# Varying a nanobody against a DUF6974 protein

A helical methionine, flanked by two others, meets both CDR1 and CDR3 of the starting nanobody. It belongs to the target, a DUF6974 domain-containing protein from Pseudomonadota.

Target sequence: MSQLINYTTVAFTNEFVMNDFIKHCDDTSKVWGPAMKKRGLTRWVLTRIWNKGETFKVGILFEYDSKEAFEANMQYLAESFSNLPKTKELMMMAKVEGNRGITVLEV

Starting nanobody: QVQLVESGGGLVQAGDSLRLSCAASGRTSSIAITAWFRQAPGKEREFVAAILRSEGSRYYADSVRGRFTISKDNAKNTVNLRMNSLKSEDTAIYYCAALVPTGLSDDLSFDPTKYWGQGTQVTVSS

Predicted structure:
């Protein structure tokens, strides 16, 4: 049912920064979680990536109903979560690789 | 436009303490993160400690955790690194860095502008 999937990796300089980012997401999720779902987010998953050696990485999966849902959520995040000083500070200590795919095959 | 000046380096004995200071000038209100890095001869520059502006969160490399303390004096626009229980492996040039946020990029990343000081030598003899 998801038409657009954003799969993002975030690599941090050390484990404590990574853990604080995870906690920051959890601490704020009661606000942005429902707000994003109202705008067509269908699934959000944060994982610790464990098979890439000595790096401290998380993977974040965002699933959306449509491209319109993705666009609405991008605007929401830019005005909210991404605008928080703590979000900016933690993300400045990270390398981000974002990918946006349109579903072409699902089993 | 941020300028950084480190001070407090020197020659000490193993087990001694030192206090490094990083004085910032210019557009210091734009600094989101102040950090210390170090570079030993023949090695790459490595992270030591950082302090964040908004909530004062502090992060340390594993090799210095429990021995080093980063702190901030807002009145003096300085960030200090108190180094206790120094070891010979702490010998390095210590650099202060200031990270200034840029605008959010299209891929949701924040690429900071980084400013570096000139470095201060710390030498720990056995």
């Amino acid at each position: 049912m998801s038409q657009l999937i954003n799969y993002t990796t975030v690599a941090f300089t050390n484990e404590f920064v990574m853990n604080d980012f995870i906690k920051h997401c959890d601490d704020t999720s009661k606000v942005w979680g429902p707000a994003m779902k109202k705008r067509g987010l269908t699934r959000w998953v944060l994982t610790r990536i464990w098979n890439k050696g000595e790096t401290f990485k998380v993977g974040i999966l965002f699933e959306y109903d449509s491209k319109e849902a993705f666009e609405a959520n991008m605007q929401y995040l830019a005005e909210s979560f991404s605008n928080l000083p703590k979000t900016k500070e933690l993300m400045m200590m990270a390398k981000v690789e974002g990918n946006r795919g349109i579903t072409v095959l699902e089993v | 436009q941020v300028q950084l000046v480190e001070s407090g380096g020197g020659l000490v004995q193993a087990g001694d303490s030192l206090r490094l200071s990083c004085a910032a000038s210019g557009r210091t209100s734009s600094i989101a993160i102040t950090a210390w890095f170090r570079q030993a001869p023949g090695k790459e520059r490595e992270f030591v400690a950082a302090i964040l502006r908004s909530e004062g969160s502090r992060y340390y490399a594993d090799s210095v955790r429990g021995r080093f303390t980063i702190s901030k004096d807002n009145a003096k626009n300085t960030v200090n690194l108190r180094m206790n229980s120094l070891k010979s492996e702490d010998t390095a040039i210590y650099y202060c860095a200031a990270l200034v946020p840029t605008g959010l990029s299209d891929d949701l990343s924040f690429d900071p502008t980084k400013y570096w000081g000139q470095g201060t030598q710390v030498t720990v003899s056995s």

All structures and binding effects here are a model's educated guesses, not measurements. Numbering is sequential along each chain, following no antibody scheme. Each variant alters the incumbent, the best design so far, and is compared with it.

## 1. D106->H and L108->V

In CDR3, D106's backbone hydrogen-bonds to target R100, while L108 grazes target M74, M91 and V96. Do D106->H and L108->V affect binding?

Prediction: They seem to; binding weakens sharply. No reliable pose emerges, so contacts cannot explain why.

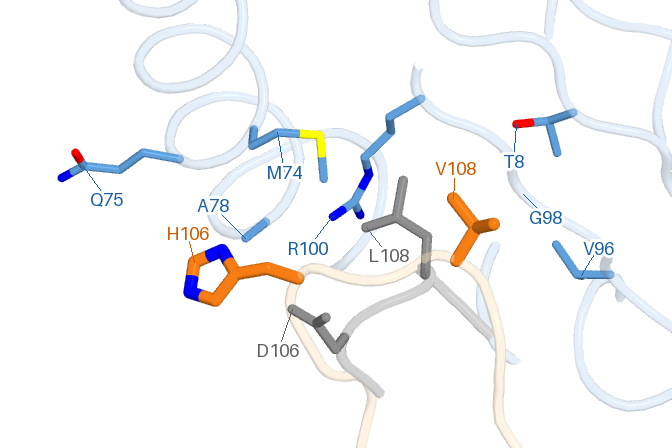
D106->H and L108->V overlaid on the earlier pose near target M74, V96 and R100, with old side chains gray, new ones orange and target residues blue. In every panel, a dashed line is a polar contact in that particular model; the text follows the consensus of the predictions, so the two can differ.

## 2. Y59->L and F110->I

CDR2's Y59 lies against target F16, V17, D20 and M93, hydrogen-bonding to D20. CDR3's F110 meets target K88 and M91. What do Y59->L and F110->I do to affinity?

Prediction: Affinity falls steeply, and the binder's placement is uncertain. Losing either aromatic ring could be responsible.

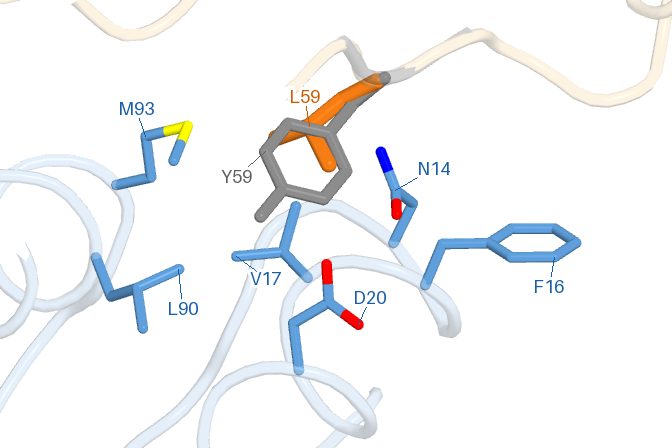
Y59->L overlaid on the earlier pose near target F16, V17, D20 and M93.

## 3. I33->K and P101->S

CDR1's I33 rests on target E89, M92 and M93, and CDR3's P101 on M92. How do I33->K and P101->S affect the favourability of binding?

Prediction: It goes far down, leaving no trustworthy pose. Both changes put polar groups beside methionine, probably a poor match.

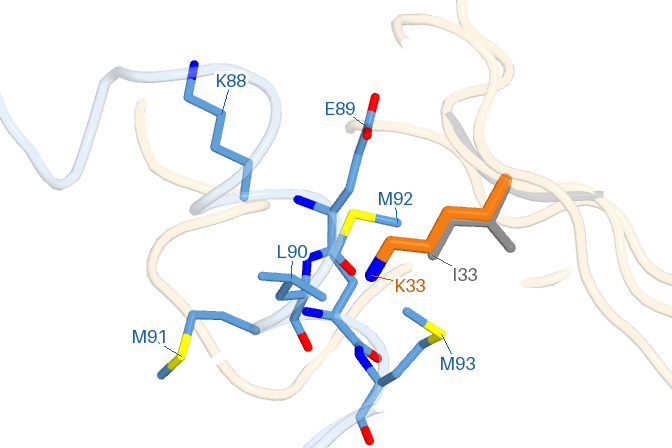
I33->K overlaid on the earlier pose near target E89, M92 and M93.

## 4. R53->K and L108->M

CDR2's R53 brushes target E89, and L108 skims target M74, M91 and V96. Would R53->K with L108->M raise or lower binding?

Prediction: Raise it, most likely. K53 still only brushes E89, but M108 settles against target M74 and L77, and binder E55 adds contact with target K86. Methionine's flexible reach may help, though neither change is isolated. This variant becomes the incumbent.

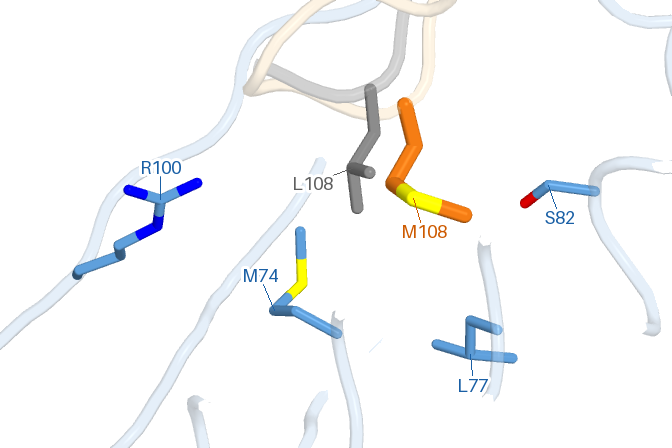
L108->M beside target M74 and L77.

## 5. L52->A and L104->T

CDR2's L52 touches target E89 and M93, and CDR3's L104 touches target A78. Is L52->A with L104->T affinity-enhancing, affinity-reducing or neutral?

Prediction: Strongly affinity-reducing. A52 keeps E89 but loses M93, and T104 holds no steady contact. The shorter side chains probably leave nonpolar surface uncovered.

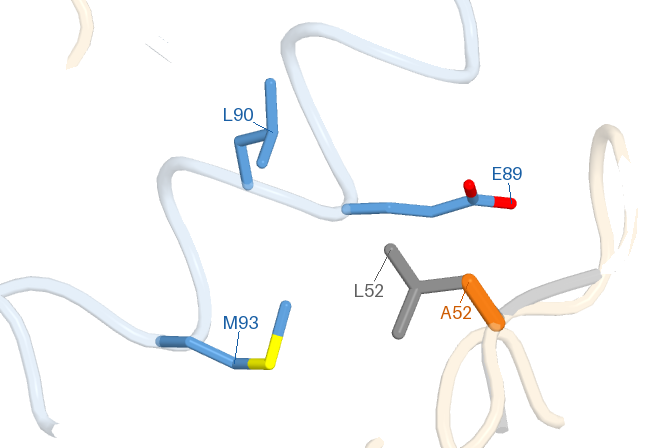
L52->A beside target E89 and M93.

## 6. V100->L

The binder's V100, in CDR3, grazes target M92. Does V100->L improve binding, or is it a liability?

Prediction: It's a serious liability. L100 gets no better hold on M92, and binder F110 loses its contact with target S82. The extra bulk may disturb the loop.

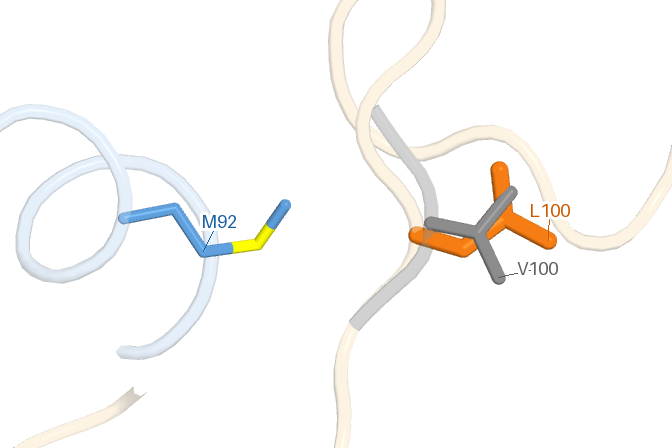
V100->L beside target M92.

## 7. A32->K and L104->I

CDR1's A32 lightly touches target E89 and M92, while L104 meets target A78. Do A32->K and L104->I affect binding?

Prediction: Apparently so; binding weakens greatly. K32 reaches M92, but binder I33 loses it, and I104 slips off A78. Binder D107 gains a salt bridge to target R100, which seemingly cannot offset the lost packing.

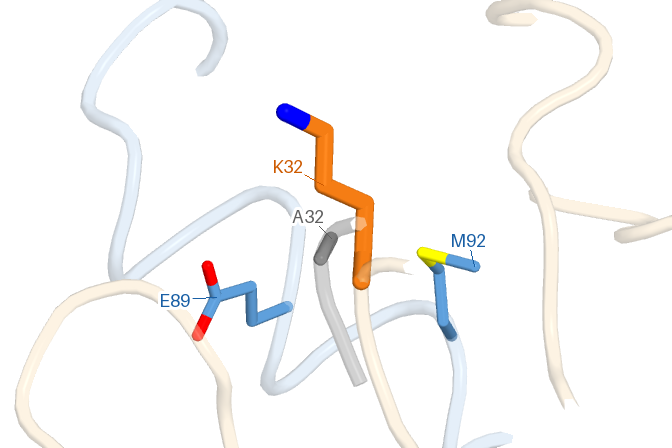
A32->K beside target E89 and M92.

## 8. L52->Y and Y59->F

L52 contacts target E89 and M93, while Y59 covers the F16 patch and hydrogen-bonds to target D20. How does affinity respond to L52->Y with Y59->F?

Prediction: It drops sharply, with no dependable pose. Crowding at binder position 52 or losing the hydroxyl at 59 could each explain this.

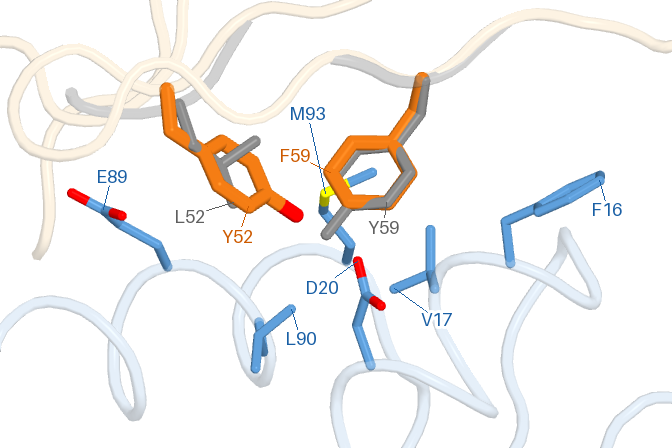
Y59->F and L52->Y overlaid on the earlier pose near target F16, D20, E89 and M93.

## 9. I33->E

I33 sits against target E89, M92 and M93. How is the thermodynamic favourability of binding affected by I33->E?

Prediction: It plunges, and the model cannot place the binder confidently. A carboxylate probably suits neither the methionines nor the like-charged E89.

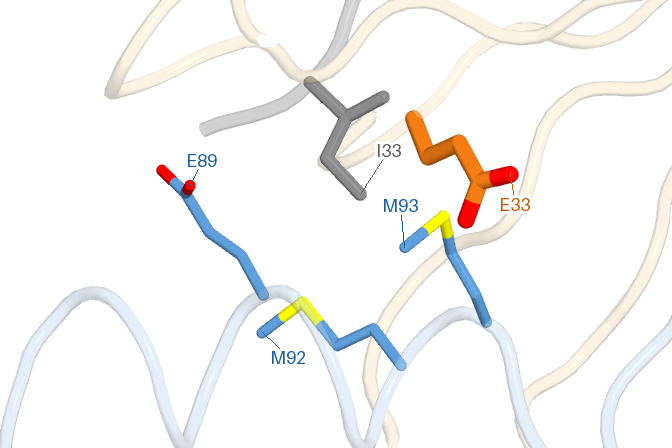
I33->E beside target E89, M92 and M93.

## 10. F110->W

F110 lies against target S82, K88 and M91. Relative to the incumbent, would F110->W raise or lower binding?

Prediction: Most likely raise it. W110 keeps those contacts and hydrogen-bonds to S82's backbone, presumably through the indole NH that phenylalanine lacks. Binder P101 gains target K88, M108 gains target A78, and D107 hydrogen-bonds to target G98's backbone. This is the new incumbent.

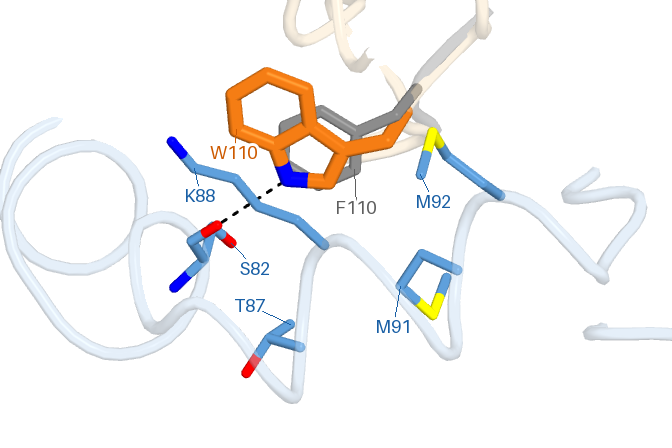
F110->W beside target S82, K88 and M91.

## 11. D106->Y and S109->R

D106's backbone bonds to target R100, and CDR3's S109 touches target V96. Does D106->Y with S109->R enhance affinity, reduce it or leave it alone?

Prediction: It reduces affinity heavily. Y106 meets target A78 instead of R100, R109 finds no steady partner, and binder L104 loses A78. Either bulky newcomer might distort CDR3.

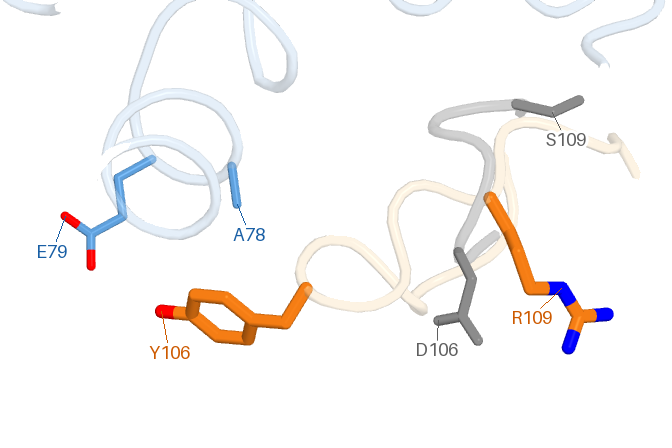
D106->Y and S109->R near target A78 and E79, with the old binder overlaid on the new pose.

## 12. S29->F and E55->D

CDR1's S29 has no lasting target contact, while CDR2's E55 forms a salt bridge with target K86. Are S29->F and E55->D an improvement or a liability?

Prediction: A major liability. F29 stays unengaged and D55 keeps the bridge, yet the pose shifts and binder L52, P101 and L104 lose contacts. The shorter acid may tug the binder over, but the cause is unclear.

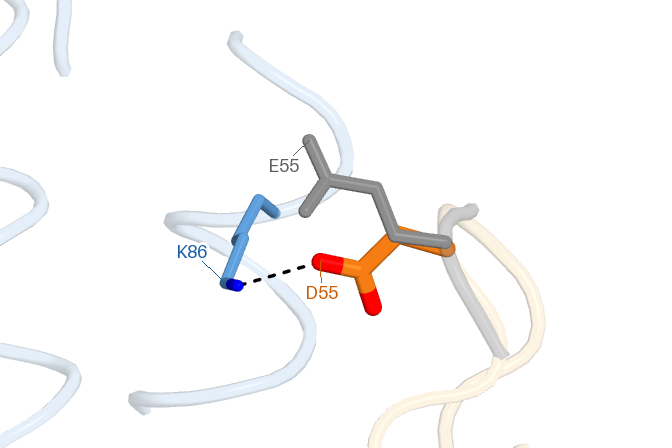
E55->D beside target K86.

## 13. S54->K and P101->M

CDR2's S54 hydrogen-bonds to target E89 through backbone and side chain, and P101 touches target K88 and M92. Do S54->K and P101->M affect binding?

Prediction: They appear to weaken it severely, and no convincing pose remains. Serine's hydroxyl or proline's rigidity may be missed.

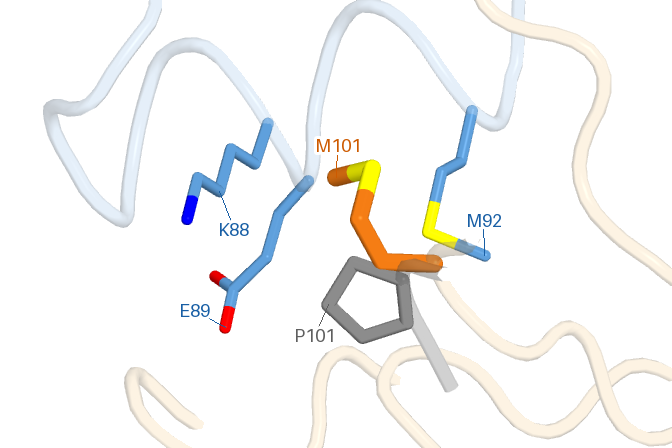
P101->M beside target K88, E89 and M92.

## 14. I33->G and Y59->N

I33 contacts target E89, M92 and M93, and Y59 spans target F16, V17, D20 and M93. What happens to affinity with I33->G and Y59->N?

Prediction: It falls a long way. G33 disengages, N59 only skims F16, V17 and D20, and the pose shifts, breaking CDR2's hydrogen bonds to E89. The large side chains probably help seat the binder.

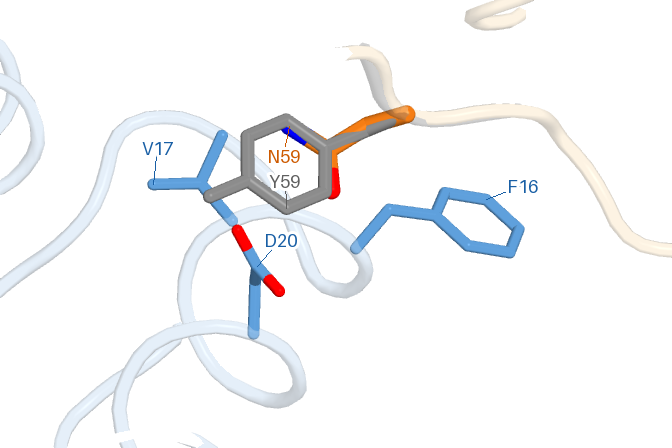
Y59->N near target F16, V17 and D20, with the old binder overlaid on the new pose.

## 15. S109->G and P112->V

In CDR3, S109 touches target V96 and P112 touches target M92. How do S109->G and P112->V affect the favourability of binding?

Prediction: It goes up. G109 only grazes target M91 and V96, while V112 keeps M92. Binder A32 closes on M92, and D107 on target E97 and G98. Either change might free the loop to fit better. This variant takes over as incumbent.

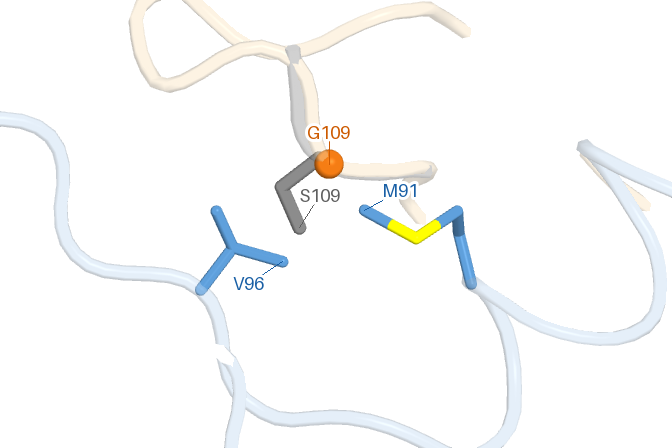
S109->G beside target M91 and V96.

## 16. Y59->H

Y59 contacts target F16, V17 and M93 and hydrogen-bonds to D20. Would Y59->H raise or lower binding?

Prediction: Lower it greatly, most likely. H59 touches V17 and D20 but loses F16, M93 and the hydrogen bond. Tyrosine's longer ring and hydroxyl seem to matter together.

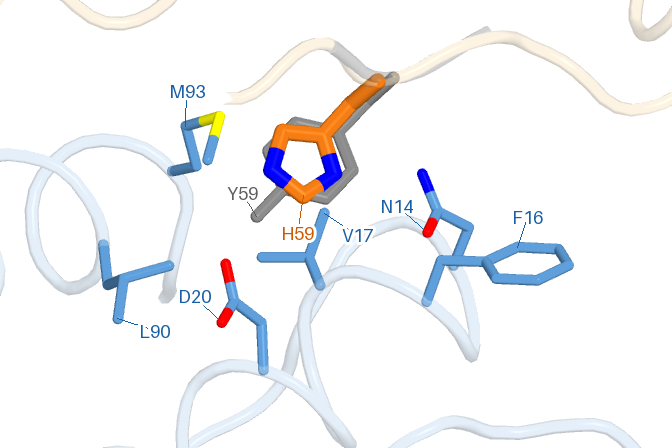
Y59->H beside target F16, V17, D20 and M93.

## 17. D106->W

D106 makes its backbone hydrogen bond to target R100. Is D106->W affinity-enhancing, affinity-reducing or neutral?

Prediction: Markedly affinity-reducing. W106 reaches target F21, I60, F62, F81 and M91, but the R100 bond goes and binder L104 loses target A78 and S82. Burying the ring probably pulls CDR3 out of place.

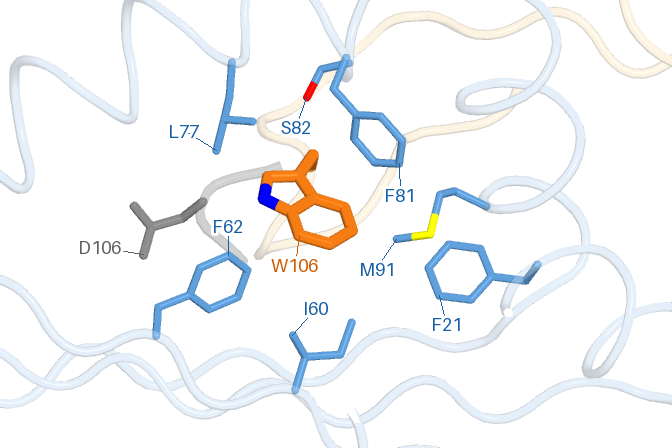
D106->W near target F21, I60, F62, F81 and M91, with the old binder overlaid on the new pose.

## What this target wants

The best design is variant 15, carrying R53->K, L108->M, S109->G, F110->W and P112->V. It is predicted to bind far better than the start, with a confidently modelled interface.

Final sequence: QVQLVESGGGLVQAGDSLRLSCAASGRTSSIAITAWFRQAPGKEREFVAAILKSEGSRYYADSVRGRFTISKDNAKNTVNLRMNSLKSEDTAIYYCAALVPTGLSDDMGWDVTKYWGQGTQVTVSS

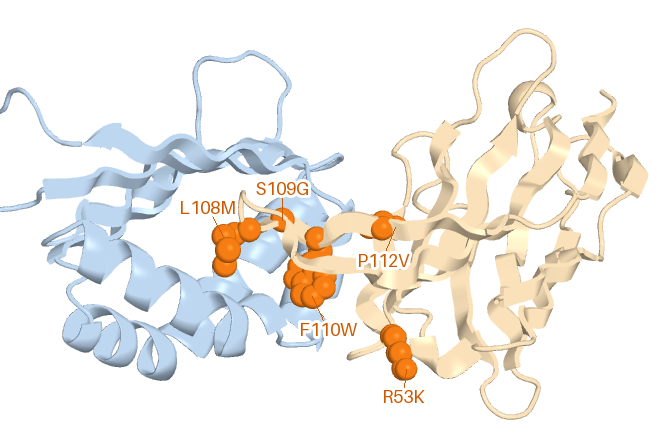
The final complex, target pale blue and binder pale orange, with side chains that differ from the start as orange spheres.

The predictions favor nonpolar cover for target M92 and M93, supplied by binder A32, I33, L52, P101 and V112. They favor tyrosine at 59, spanning the target's F16 patch and bonding to D20, and tryptophan at 110, meeting target K88, M91 and S82's backbone. In the best design, binder L104 and M108 cover the target helix around A78, and glycine occupies 109, though these choices are never tested alone.

Polar contacts complete the modelled fit: binder K53 and S54 with target E89, E55 with target K86, D106 with target R100, and D107 with target G98.

The predictions argue against charge at binder position 33, replacing Y59, enlarging V100 and putting bulky rings at 106. New contacts appear to be a poor trade when they displace established ones.